Reshaping a minibinder against ribosomal protein uS8

The starting design is an 82-residue minibinder that lays one helix across a sheet of its target, small ribosomal subunit protein uS8, and pairs one strand with the sheet's edge. Every structure and binding outcome here is a computed prediction, and none has been checked by experiment.

Target sequence: MKKYYDNINRIFNSYNSGKKISLCNYSNFTMLIFNIFYENNILENYFLLIVKKKKFIIVLIKNIFFFKFFSKPSKKYFIKNKEINFYFLNLGIGIINTNYGLMTIKESKKLGIGGVLLFILL

Starting binder: NSNGPPITKKQLRFLLMFADAIAKLLSDFSGEDEREIARKLKAAFRSAYRRGTNRLSFEGKKHKFVLVFQGNEFTAEIIPLN

The binder's first helix sets F14, M17, F18, I22, L25, L26 and F29 against a largely greasy surface that includes target I21, L23, F47, L49, V51, F56, I58 and L60. Alongside it, binder N72, F74 and A76, in and just before the third strand, form backbone hydrogen bonds with target L48 and I50. Each step makes one or two swaps in the running best, which at first is this design.

Step 1 makes the helix swap L25H, which is expected to hurt. The leucine sits among target L23, L49, V51 and F56, and with histidine the binder can no longer be placed reliably. A polar ring probably suits this oily patch poorly, though there are no new contacts to confirm that.

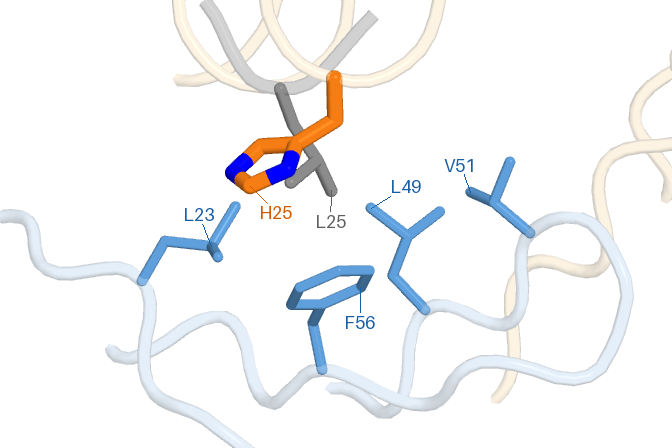
L25H beside target L23, L49, V51 and F56, with the old side chain gray, the new one orange and target residues blue. These views use one predicted model apiece and draw its polar contacts as dashes; some don't hold up in repeat predictions, and the text doesn't count them.

Step 2 pairs F18E in the helix with A76L in the third strand, and the pair is expected to hurt. Binder F18 had covered target I21, F47, I58, V59 and L60, while A76 bonded to the backbone of target I50. The variant has no dependable pose. Burying a charge is a plausible cost, but either swap could be responsible.

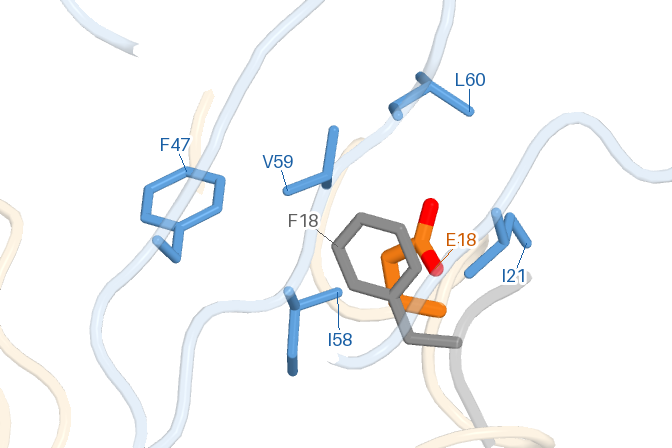
F18E with target I21, F47, I58, V59 and L60.

Step 3, G60N, should make little difference. This binder loop position has no lasting contact with the target as glycine or asparagine, and the start remains the running best.

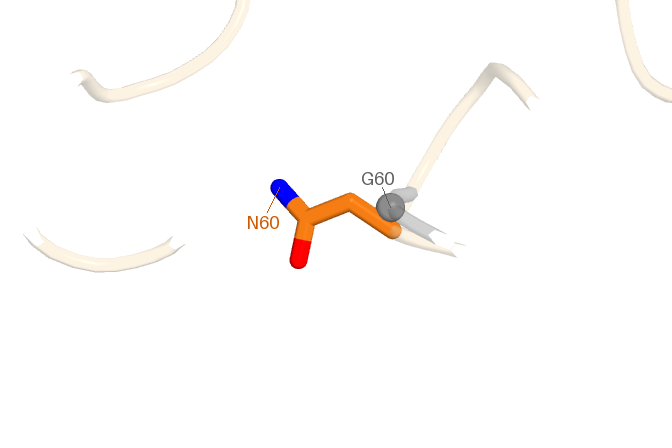
G60N, with the old binder laid onto the new pose and no target residue near enough to draw.

Step 4 tries L25V, which is expected to help. Valine keeps the same partners, target L23, L49, V51 and F56. Nearby, binder A21 now reaches target I58, and binder I22 trades I58 for F47 and L49, although binder F69 leaves F47. A shorter, still nonpolar side chain may let the helix settle more comfortably. V25 is carried forward.

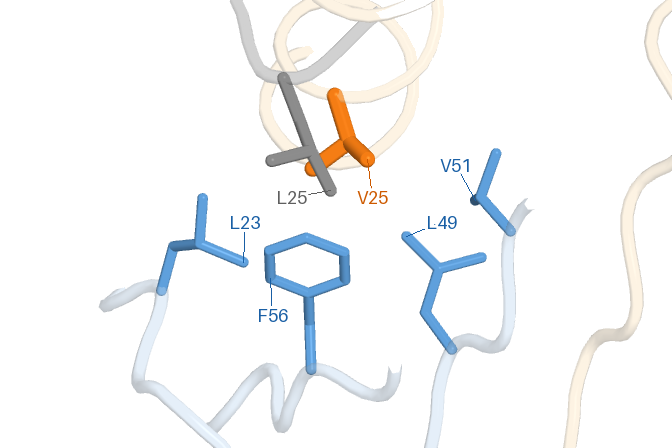
L25V among target L23, L49, V51 and F56.

In step 5, A76L alone is expected to hurt badly. The leucine keeps the backbone bond to target I50 and adds contact with L49 and V51. However, binder A21, I22 and V25 lose their respective contacts with target I58, L49 and F56. In this version of the binder, extra bulk on the strand seems to displace the helix, so A76 stays.

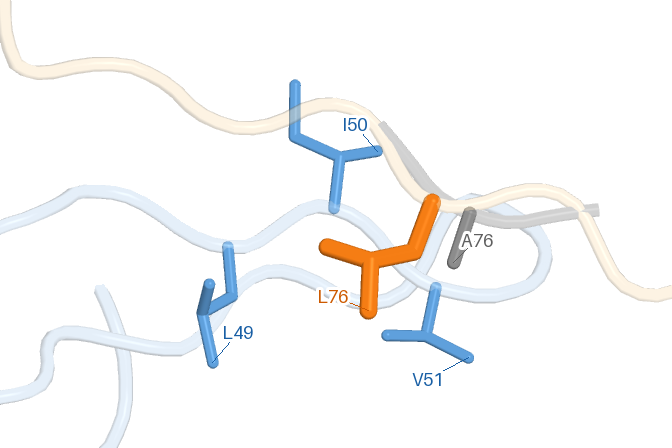
A76L against target L49, I50 and V51.

Step 6 combines F14N and E73W and is expected to hurt. On the helix, F14 rested against target E44 and L60, whereas asparagine only grazes N45 and L60. On the strand, tryptophan keeps target L48 and adds I50, which binder T75 also reaches, but binder F74 loses target F47. The lost packing may outweigh the gains, though the two effects cannot be separated.

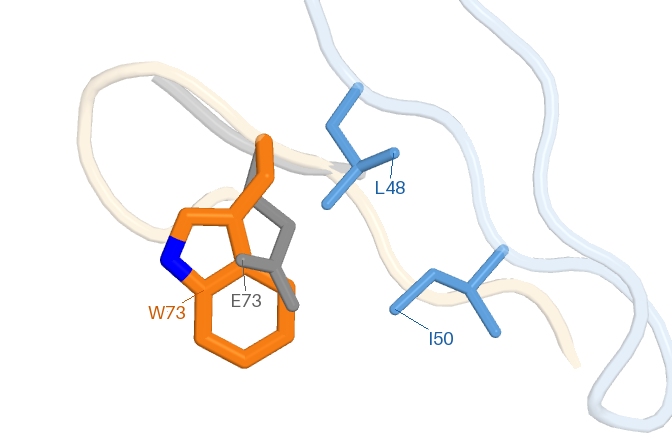
E73W beside target L48 and I50.

Step 7 brings A21I and F74L, which together are expected to help. Where the helix alanine touched only target I58, isoleucine also reaches the target's own I21, S22 and L23. On the strand, leucine preserves the backbone bonds to target L48 and I50 while its side chain meets L49 in place of F47. A fuller helix face and a slimmer strand may fit well together, and both swaps join the running best.

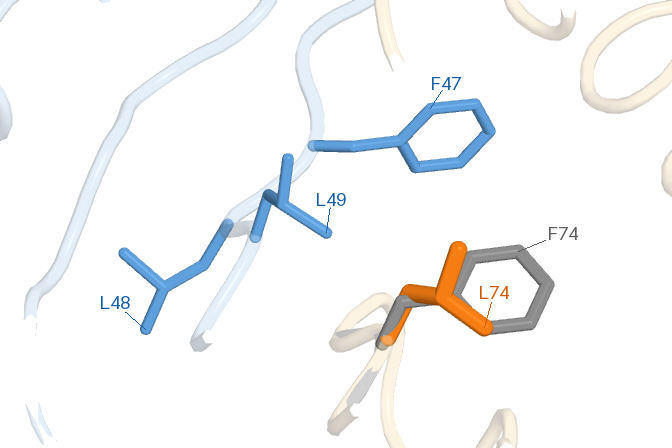
F74L with target F47, L48 and L49.

Step 8 is E73M, and predicted binding stays about level. Methionine lies against target I50 as well as the L48 that glutamate already touched. The added contact brings no clear benefit, so the binder keeps E73.

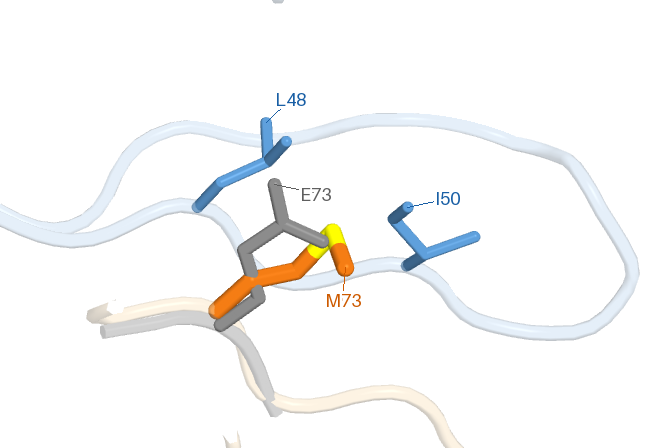
E73M next to target L48 and I50.

Step 9 replaces two helix rings through F14E and F18I, a combination expected to help. Binder E14 hydrogen bonds to target N45 and lies against F47 and L60, despite the nearby negative charge of target E44. Binder I18 holds on to target F47, I58 and L60 but gives up I21, and binder N72 gains its own hydrogen bond to N45. The benefit could come from the new polar contacts, the reduced bulk or both. Both swaps are kept.

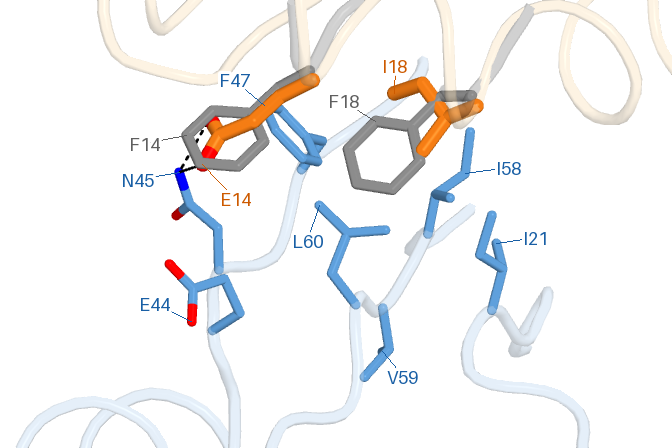
F14E and F18I with target residues including E44, N45, F47, I58 and L60.

Step 10, I18Y with F29E, is expected to hurt. Tyrosine picks up target I21 but loses L60, and binder E14 comes away from target F47 and L60. Farther along the helix, E29 forms a salt bridge with target K54 but surrenders the ring's contacts with K52 and F56. The charge pair apparently cannot make up for disturbed packing at one or both sites.

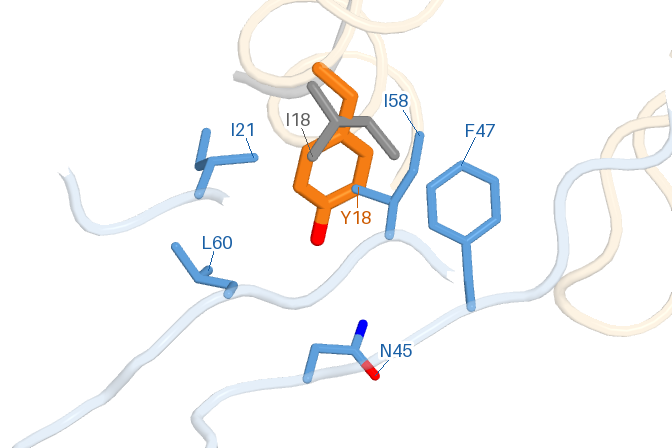
I18Y among target I21, N45, F47, I58 and L60.

Step 11 shortens two side chains with E14D and I78V, for no real predicted change. Aspartate retains the hydrogen bond to target N45 and is no longer close to E44. In the third strand, valine only brushes target V51 and K52, where isoleucine sat against V51. Small effects may cancel, and neither swap is kept.

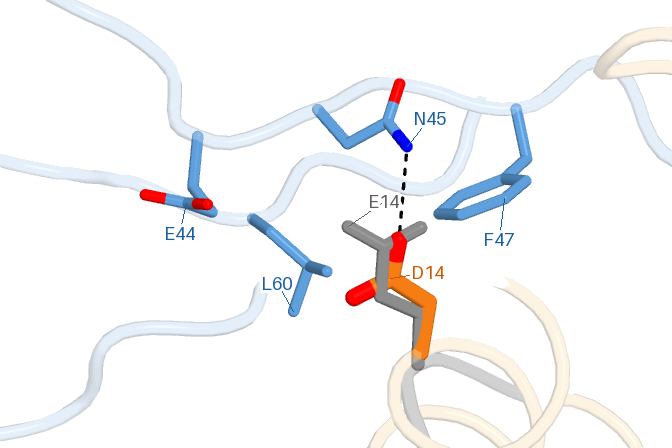
E14D near target E44, N45, F47 and L60.

In step 12, I18E and I21L are expected to hurt. Glutamate touches the same target F47, I58 and L60 as isoleucine, but these nonpolar neighbors offer its charge no partner, which is probably costly. Binder L21 also loses target L23 and I58, touching just I21 and S22, so either swap may contribute.

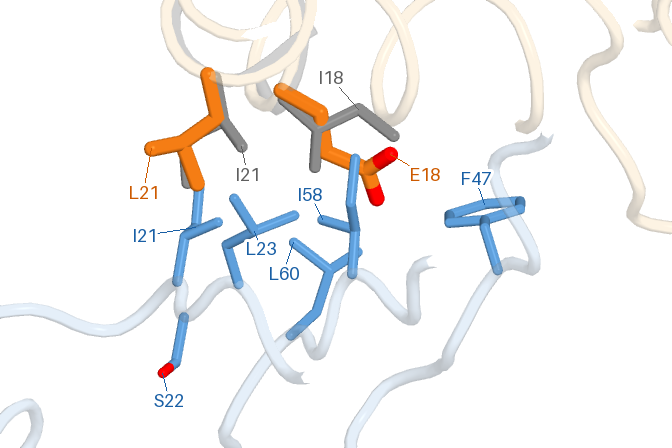
I18E and I21L with target I21, S22, L23, F47, I58 and L60.

Step 13 tries I18M, which is predicted to be roughly neutral. Flexible, nonpolar methionine covers the same target F47, I58 and L60. Neighboring helix contacts shift without a net gain, and the running best stands.

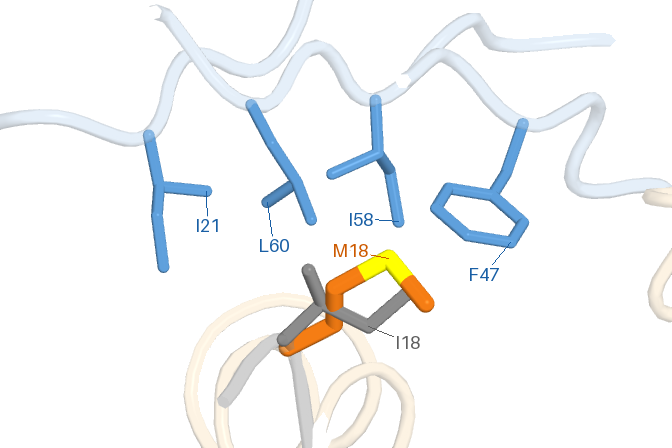
I18M against target I21, F47, I58 and L60.

With I18L in step 14, predicted binding again hardly moves. Leucine keeps those partners and adds target I21. The site seems to care more about a medium-sized greasy side chain than about its exact branching. Binder I18 stays.

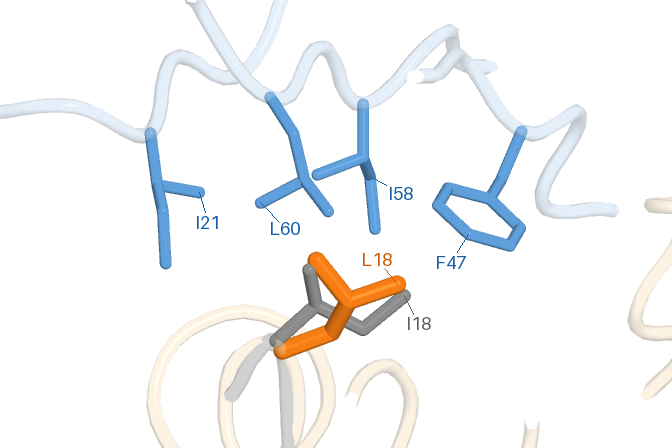
I18L beside target I21, F47, I58 and L60.

Step 15 joins I21V to F29H and is expected neither to help nor to hurt. Valine retains target L23 and I58 while losing target I21. Histidine still lies against target V51 and F56, loses K54, and makes a backbone hydrogen bond with K52. Keeping a ring at binder position 29 may preserve the useful packing, but neither swap is adopted.

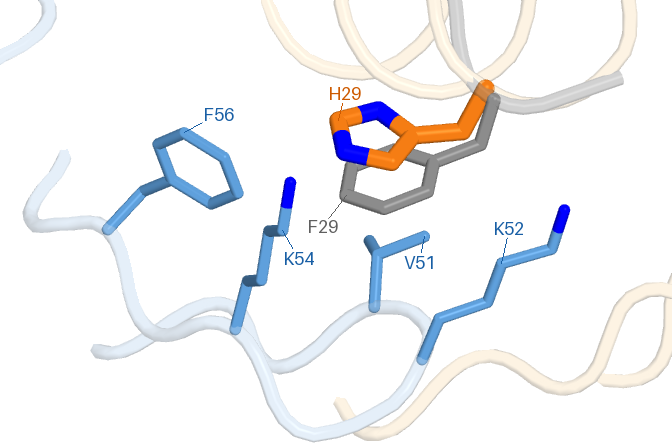
F29H with target V51, K52, K54 and F56.

Step 16 makes F69L in the second strand, leaving the prediction much the same. Either side chain reaches target F47, which suggests that this contact does not need an aromatic ring. The binder keeps F69.

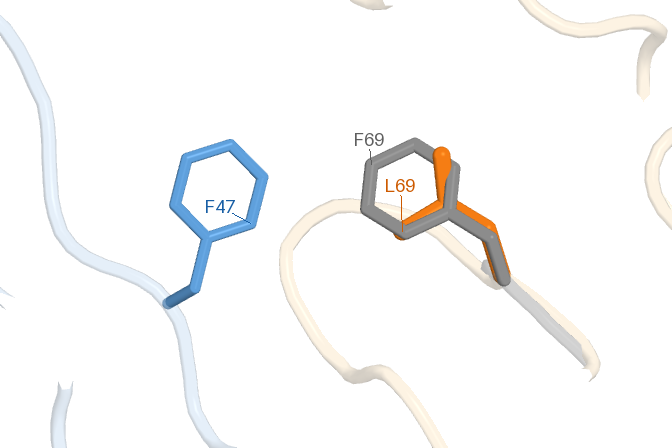
F69L beside target F47.

Step 17 combines I21T and A76L, with little expected effect. Threonine keeps target L23 and I58 but loses target I21. Leucine again adds target L49 and V51 while retaining the backbone bond to I50. Unlike in step 5, no contacts are lost elsewhere in the helix. The swaps kept since then, or T21 itself, may make room for the leucine, but the contacts do not show which. The running best is unchanged.

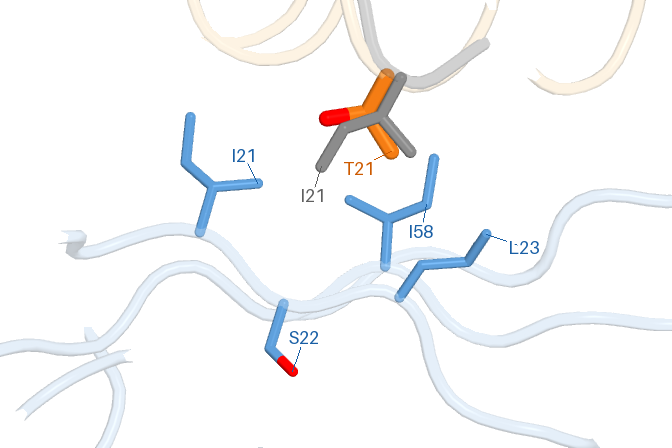
I21T near target I21, S22, L23 and I58.

The best design overall is the one from step 9, carrying F14E, F18I, A21I, L25V and F74L. Its interface is modelled with confidence, and it is predicted to bind far better than the start.

Final binder: NSNGPPITKKQLRELLMIADIIAKVLSDFSGEDEREIARKLKAAFRSAYRRGTNRLSFEGKKHKFVLVFQGNELTAEIIPLN

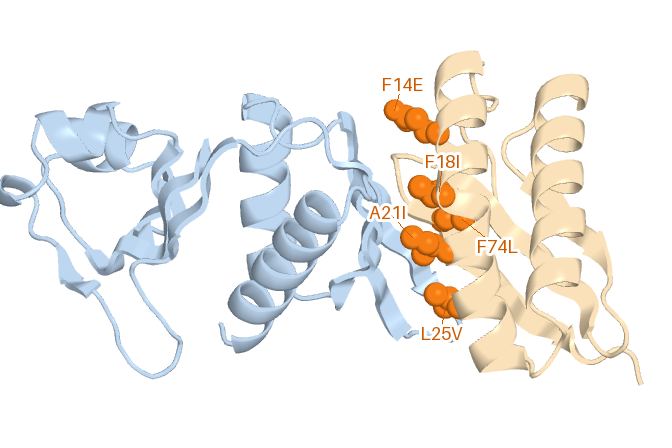
The final complex, with the target pale blue, the binder pale orange and side chains that differ from the start as orange spheres.

Against this target, the predictions favor a paired strand beside a helix with moderately sized nonpolar side chains. Binder positions 72, 74 and 76 supply the backbone bonds to target L48 and I50. Leucine serves at 74, and alanine is the safer choice at 76, where leucine ranges from tolerated to very harmful depending on its surroundings. Extra reach at 73 shows no benefit.

On the binder helix, the predictions favor valine at 25 and isoleucine, leucine or methionine at 18. Isoleucine suits 21, with the similarly branched valine and threonine tolerated in paired swaps. At the ends of the patch, they favor a glutamate or aspartate at 14 that can hydrogen bond to target N45, and a ring at 29 against target V51 and F56. Histidine at binder position 25 is best avoided. So, on the less certain evidence of paired swaps, are glutamate or tyrosine at 18 and glutamate at 29, all of which bring polar groups to the target's greasy face.